Mutating a nanobody against a Streptomyces anti-sigma factor antagonist

The target is an anti-sigma factor antagonist from Streptomyces.

Target sequence: MTDSISVAKVTVELDVSTAGAMRKMLVDLVKQGRFFLVVDLTGVDHVDSTGVGVFIGVLKRIRAHDGALALVLTSDGVLRYFRWAGLTKVFPIFGTVDTAVEFLGREVPNAHA

Starting nanobody, numbered sequentially along the chain: QLQLVESGGGLVQAGGSLRLSCTASGRTGDMGWFRQGPGKEREFVASIDWSGTNTYYADSVKGRFTISRDNAKNTLYLQMNSLKSEDTAVYYCAKIFLTILDSDGHITIGADVWGKGTRVTVSS

Predicted starting complex, target first:
């Protein structure tokens, strides 16, 4: 069994004005049966509680379908925020999209490969 | 406040070419072209990231259209070759906030700032 992986590249700072649209698109993706998601944040220098809230909400929906969500980020500031908030225990975090995709492929064992 | 202005539309015979431009009033990041044909929903045409390196195309335009940008001029381009009557539409440029690429090749684009559009009519 092979599940499709979706890579979501975020290209603006997440704030009140963009978070709603972002949430809707990512939730719609999960409703369409896309349960394995890489969120690429390498183009984002700052993530606040609003942005984290979007990703937590999406993660909860994904987990209800036995899926997985991985983050890609490289900014030291964003990493320190995640570490301080205890979020590194919530989200698997990778330095590249390729490593996140590889992780997701292994997170759902393929007994019939 | 970011403003996007498209130009370059017009009437062209099937098999012909047009080059659309989109001038932005400031820095834009990732950008795309969309179109809306008569009686149809707006559909994705092409996108390009800030660096100009990563581009994506709708299947209906692959091999015929080329997206490019000149960041020094804050300008986005769409070179449209081998035009077909099915390409008749109002073409919009837009600022992208989210690009979703699925492993099966499907692309979903979230855009939040839109130009007013430029009309392209392809006659047979």
């Amino acid at each position: 069994m092979t599940d499709s992986i979706s890579v979501a590249k975020v290209t603006v700072e997440l704030d009140v004005s963009t978070a709603g649209a972002m949430r809707k698109m990512l939730v719609d993706l999960v409703k369409q049966g896309r349960f394995f998601l890489v969120v690429d944040l390498t183009g984002v220098d700052h993530v606040d509680s609003t942005g984290v809230g979007v990703f937590i909400g999406v993660l909860k929906r994904i987990r209800a379908h036995d899926g997985a969500l991985a983050l890609v980020l490289t900014s030291d500031g964003v990493l320190r925020y995640f570490r301080w908030a205890g979020l590194t225990k919530v989200f698997p975090i990778f330095g590249t999209v390729d490593t996140a995709v590889e992780f997701l492929g292994r997170e759902v064992p393929n007994a019939h490969a | 406040q970011l403003q996007l202005v498209e130009s370059g539309g017009g009437l062209v015979q099937a098999g012909g070419s047009l080059r659309l431009s989109c001038t932005a009033s400031g820095r834009t990041g990732d950008m795309g072209w969309f179109r809306q044909g008569p009686g149809k929903e707006r559909e994705f045409v092409a996108s390009i990231d800030w660096s100009g390196t990563n581009t994506y195309y709708a299947d209906s335009v692959k091999g015929r259209f080329t997206i490019s940008r000149d960041n020094a001029k804050n300008t986005l381009y769409l070179q449209m070759n081998s035009l077909k009557s099915e390409d008749t539409a109002v073409y919009y440029c837009a600022k992208i906030f989210l690009t979703i690429l699925d492993s099966d090749g499907h692309i979903t684009i979230g855009a939040d700032v839109w130009g007013k559009g430029t009309r392209v009519t392809v006659s047979s």

All structures and binding effects here are computed predictions, not measurements.

With Asp30Leu, Ile100Leu and Ser103Lys in place, the binder is predicted to fall far short of the starting design, which remains the current lead. No reliable bound structure emerges. Leucine cannot keep the salt bridge from binder Asp30 to target Lys9, which may contribute.

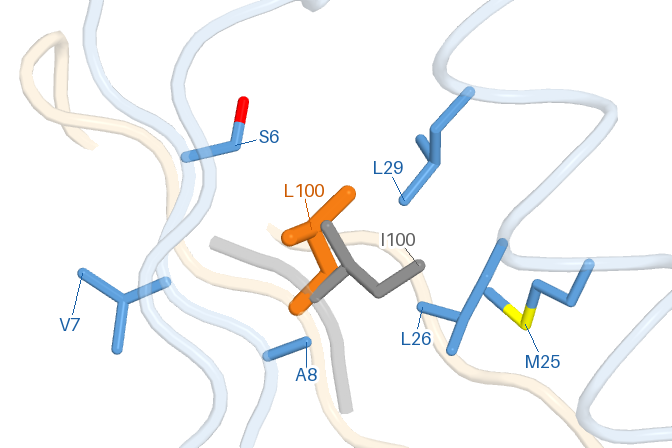
Ile100Leu near target Ala8 and Leu29, with the old side chain gray, the new one orange and target residues blue. Each close-up shows one of several predicted models, with close polar atoms joined by dashes; only those that persist from model to model count as bonds in the text.

According to the prediction, the Asp30Lys, Ile96Leu and Ser103Pro candidate binds far worse than the current lead. Its position is uncertain, but lysine could repel target Lys9, and proline could disturb the backbone hydrogen bonding between binder Ser103 and target Ile5.

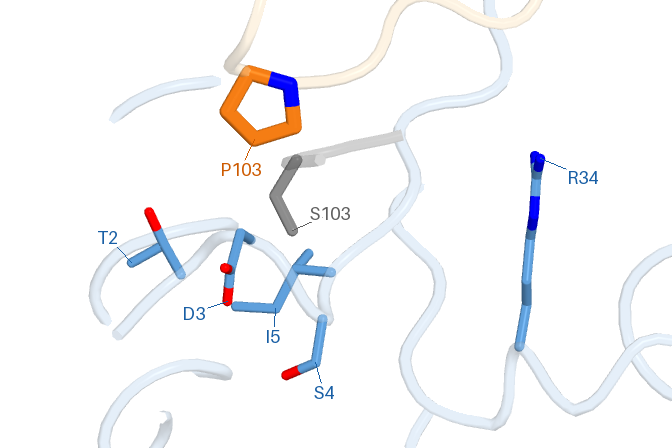
Ser103Pro near target Ser4 and Ile5.

Next comes Phe97Val with Ile100Leu and Ile109Val, whose modelled binding is far weaker than the current lead's. Binder Phe97 normally rests against target Val12, Ala21, Met22 and Met25, a hydrophobic patch. Without a dependable structure, the loss cannot be traced to any one mutation.

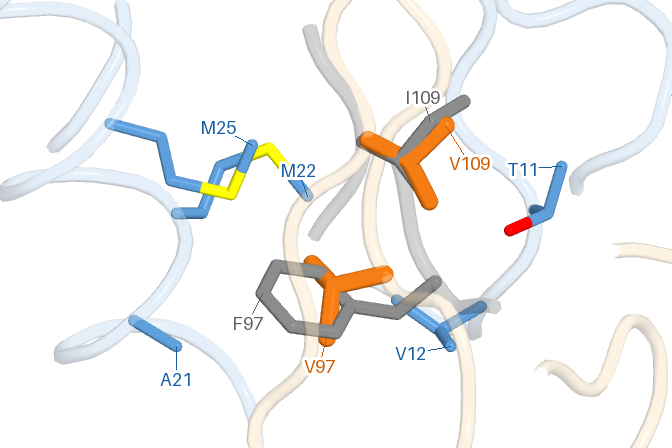
Phe97Val and Ile109Val near target Val12, Met22 and Met25.

Predicted affinity following Asp30Tyr, Thr99Asp and Asp102Thr turns out far lower. The complex is unresolved, though the mutations remove two binder aspartates that may matter: one pairs with target Lys9, and the other hydrogen-bonds to target Ser6.

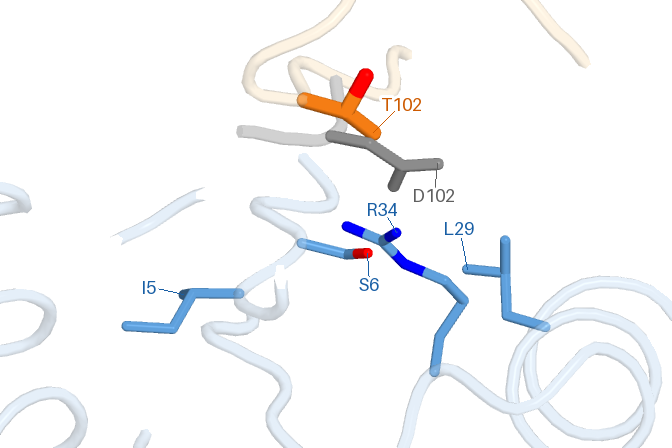
Asp102Thr near target Ser6 and Arg34.

Together, Gly29Arg, Leu101Tyr and His106Arg push predicted binding upward. Where glycine had no lasting contact, binder Arg29 forms a salt bridge with target Glu13 and a hydrogen bond to the backbone of target Gly43. Binder Tyr101 keeps the backbone bond to target Val7, while binder Arg106 only grazes target Gln32. The long, positive side chain at 29 is the likeliest contributor, though it is not tested alone. All three mutations carry forward.

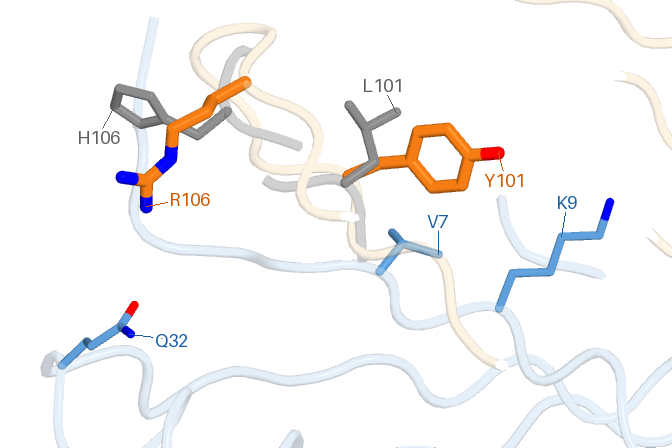
Leu101Tyr and His106Arg near target Val7, Lys9 and Gln32.

With Phe97Ala, Ile100Val and Thr108Ile in place, the binder roughly matches the current lead in predicted binding, and the lead stays. Binder Ala97 keeps one backbone bond to target Thr11 and still touches target Val12 and Met25. Binder positions 100 and 108 lose target Met25, and binder Asp102 loses its bond to target Ser6. The contacts do not explain why this costs so little.

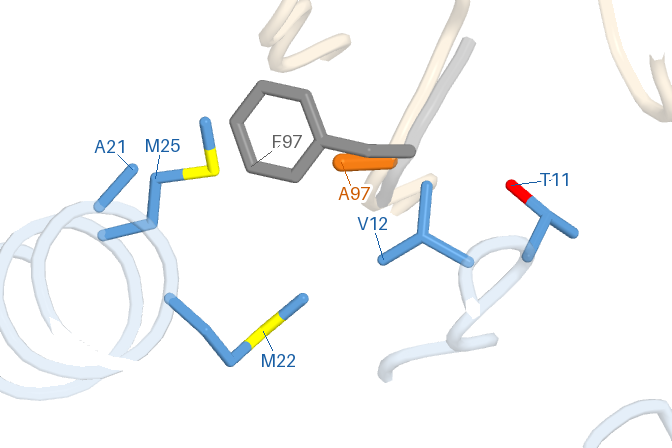
Phe97Ala near target Thr11, Val12 and Met25.

The prediction has the Arg29Leu, Ile96Val and Leu98Trp candidate binding far worse than the current lead. Binder Leu29 touches target Thr11 but gives up arginine's salt bridge and hydrogen bond, while binder Val96 keeps its backbone bond. Binder Leu98 nestled among target Ala8, Val10, Met22, Met25 and Leu26. Tryptophan reaches only target Met25, suggesting that it is too bulky to fit.

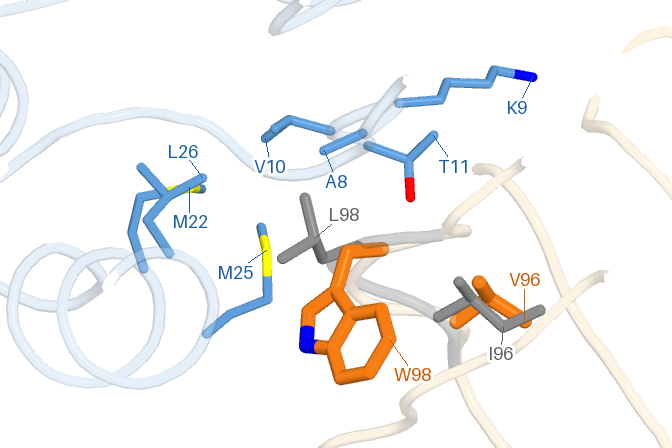
Leu98Trp and Ile96Val near target Val10, Thr11 and Met25.

For Phe97Glu, Thr108Ile and Gly110Trp, computed binding is far weaker than the current lead's. Binder Glu97 holds its backbone bonds but retains only Val12 of the target's hydrophobic patch, probably a poor home for a charge. Binder Trp110 now lies against target Met25, while position 108 loses that contact.

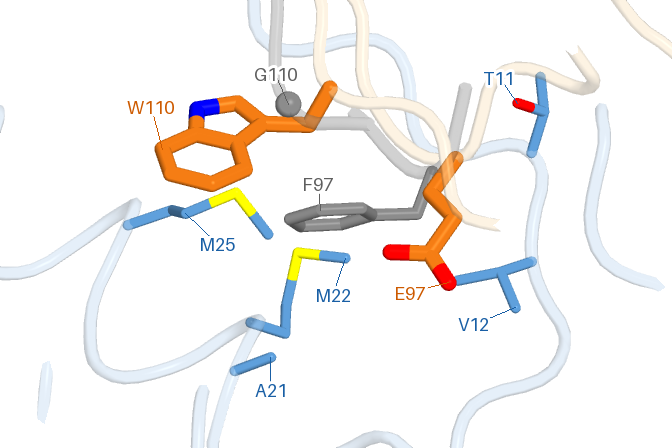
Phe97Glu and Gly110Trp near target Val12 and Met25.

Expected affinity after Asp30His, Ile96Tyr and Thr99Gln comes out much lower. The backbone bonds at binder positions 96 and 99 survive, and the tyrosine adds packing against target Thr11. The visible loss is the salt bridge to target Lys9, suggesting that a mostly neutral histidine cannot stand in for binder Asp30.

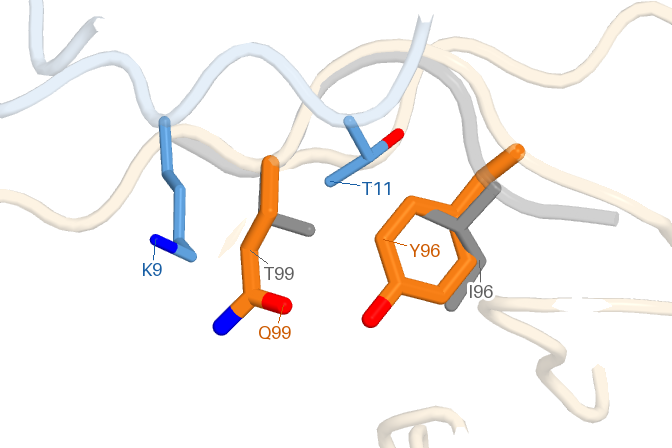
Thr99Gln and Ile96Tyr near target Lys9 and Thr11.

Phe97Tyr, Tyr101Asp and Asp102Glu push predicted binding sharply downward. In the current lead, these positions meet the target's hydrophobic patch, its Val7 backbone, and its Ser6 and Arg34, respectively. The candidate cannot be placed with confidence, so the cause stays open.

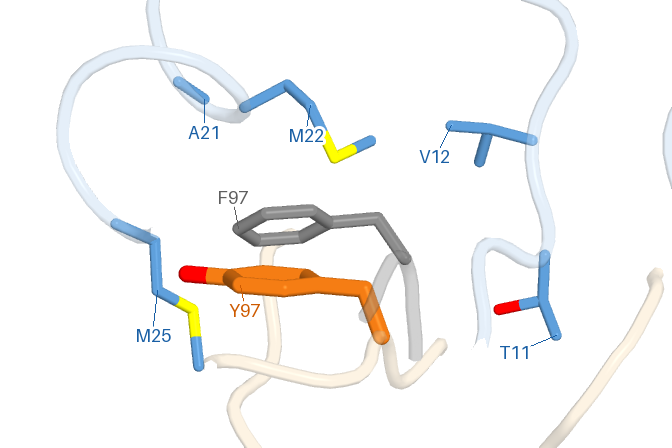
Phe97Tyr, laid onto the current lead's pose, near target Ala21, Met22 and Met25.

With Asp49Tyr, Phe97Tyr and Tyr101Trp in place, the binder is predicted to trail the current lead by a wide margin. Binder Tyr49 and Trp101 both gain packing against target Lys9, while binder Tyr97 loses target Met22. Its added hydroxyl may suit the greasy patch poorly, but the contacts alone hardly explain so large a drop.

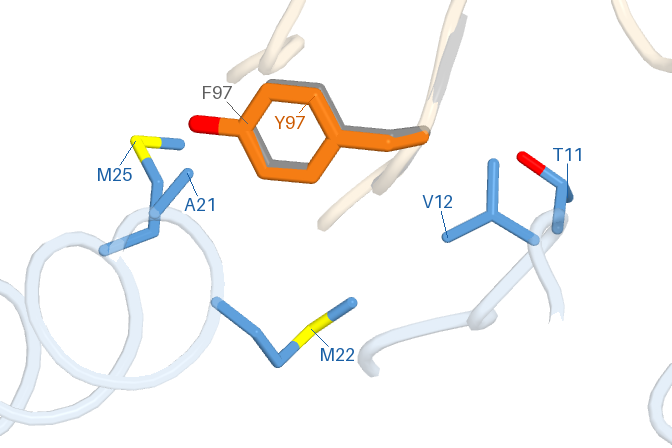
Phe97Tyr near target Val12, Met22 and Met25.

According to the prediction, the Asp30Asn, Leu98Trp and Thr108Leu candidate binds far worse than the current lead. No trustworthy structure results. Two earlier suspects recur: asparagine removes the charge facing target Lys9, and tryptophan may crowd the space around binder position 98.

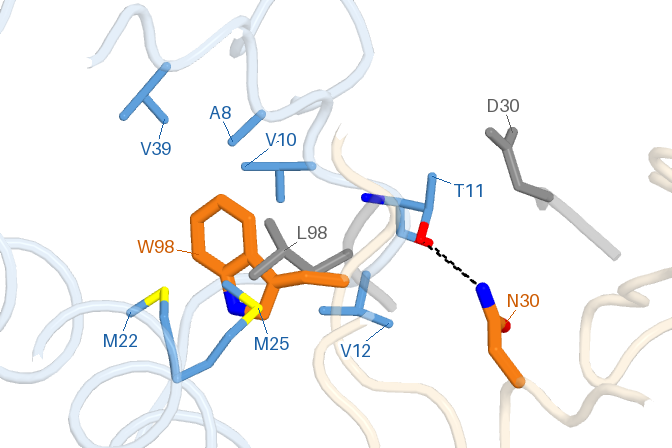
Leu98Trp and Asp30Asn near target Val10, Thr11 and Met22.

Next is Phe97Val with Ile100Leu and Tyr101Ile, whose modelled binding is far weaker than the current lead's. The backbone bonds at these positions persist. Binder Val97 loses target Ala21, and binder Leu100 trades target Met25 for target Ser6 and Arg34. Since a candidate with alanine at 97 holds up, smaller size there is an insufficient explanation, and leucine's different branching at 100 may matter.

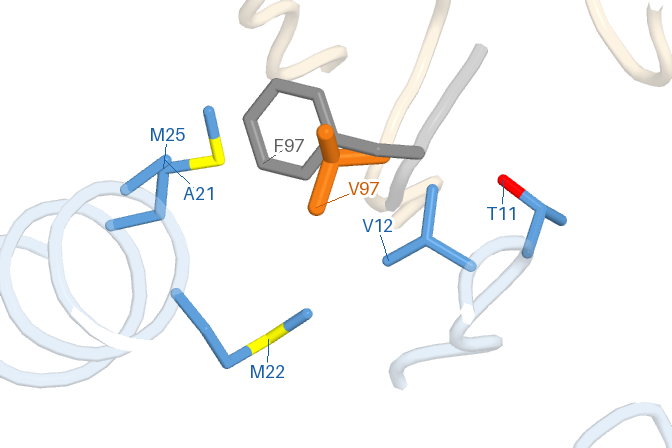
Phe97Val near target Val12, Ala21 and Met22.

Computed affinity following Asp30Ile, Thr99His and Ile109Pro turns out far lower. The bound arrangement is uncertain. The charge partner of target Lys9 is gone again, and proline might also distort the binder's long loop.

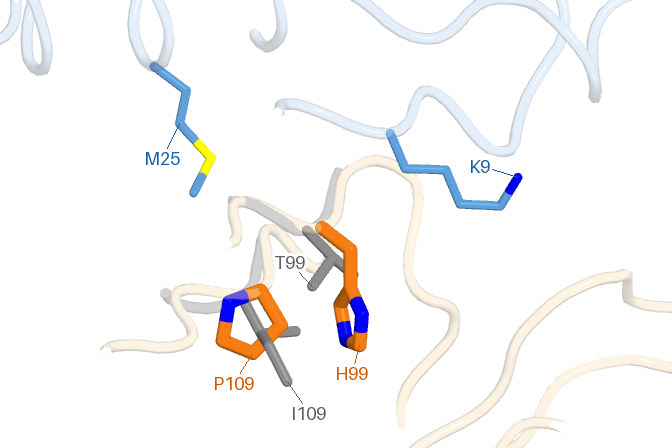
Thr99His and Ile109Pro near target Lys9 and Met25.

Asp104Ser, Gly110Lys and Ala111Ser move predicted binding upward. Binder Lys110 packs against target Met25, which glycine only brushed, plausibly using the hydrocarbon stretch of its side chain. Binder Ser111 skims the same methionine, and position 104 still has no stable contact. Elsewhere, packing is gained on target Val7, Val12 and Thr18, while hydrogen bonds to target Ile5 and Ser6 are lost. No single mutation can be credited, and all three join the current lead.

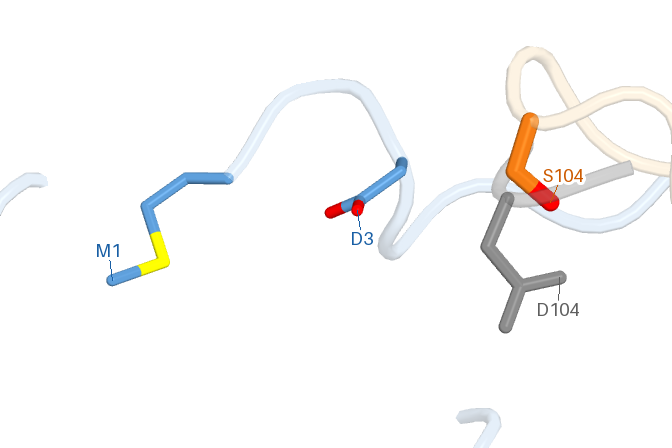
Asp104Ser near target Met1 and Asp3.

With Arg29Ser, Lys110Gly and Ser111Ala in place, the binder is predicted to underperform the current lead. Serine loses the salt bridges that binder Arg29 now makes with target Glu13 and Asp45, plus the bond to target Gly43. Glycine gives up the packing on target Met25. Either loss could contribute.

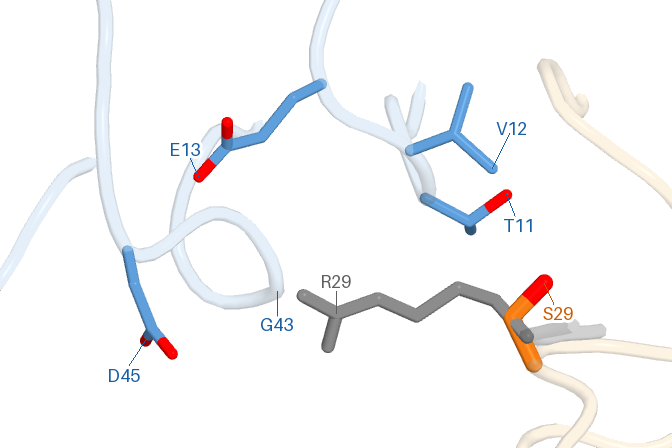
Arg29Ser near target Glu13, Gly43 and Asp45.

The best design carries Gly29Arg, Leu101Tyr, Asp104Ser, His106Arg, Gly110Lys and Ala111Ser. It is predicted to bind far better than the start, with a confidently modelled interface.

Final sequence: QLQLVESGGGLVQAGGSLRLSCTASGRTRDMGWFRQGPGKEREFVASIDWSGTNTYYADSVKGRFTISRDNAKNTLYLQMNSLKSEDTAVYYCAKIFLTIYDSSGRITIKSDVWGKGTRVTVSS

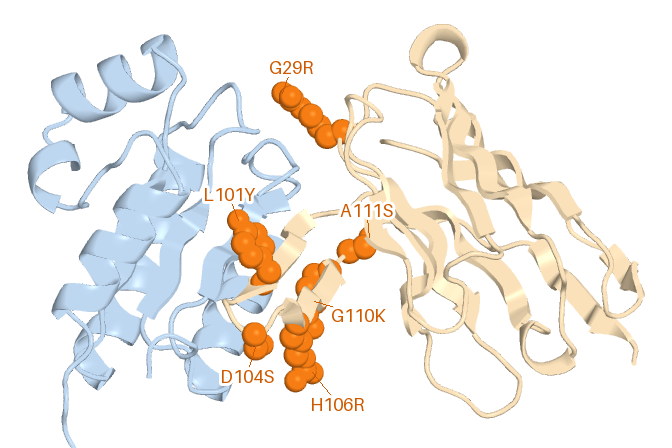
The final complex, with the target pale blue, the binder pale orange and mutated side chains as orange spheres.

Against this target, the predictions favor a binder loop whose backbone at 96, 97, 99 and 101 hydrogen-bonds along target Val7, Lys9 and Thr11. The binder's nonpolar Phe97, Leu98 and Ile100 cover the surface between that stretch and the target helix bearing Met22, Met25 and Leu29, with binder Lys110 adding packing. The predictions also favor complementary charges: binder Arg29 facing target Glu13 and Asp45, and binder Asp30 facing target Lys9.

They disfavor replacing binder Asp30, or placing tryptophan at 98, leucine at 100, or glutamate, tyrosine or valine at 97, although alanine there is tolerated in one combination. Because every candidate changes three residues at once, these preferences are inferences from combinations.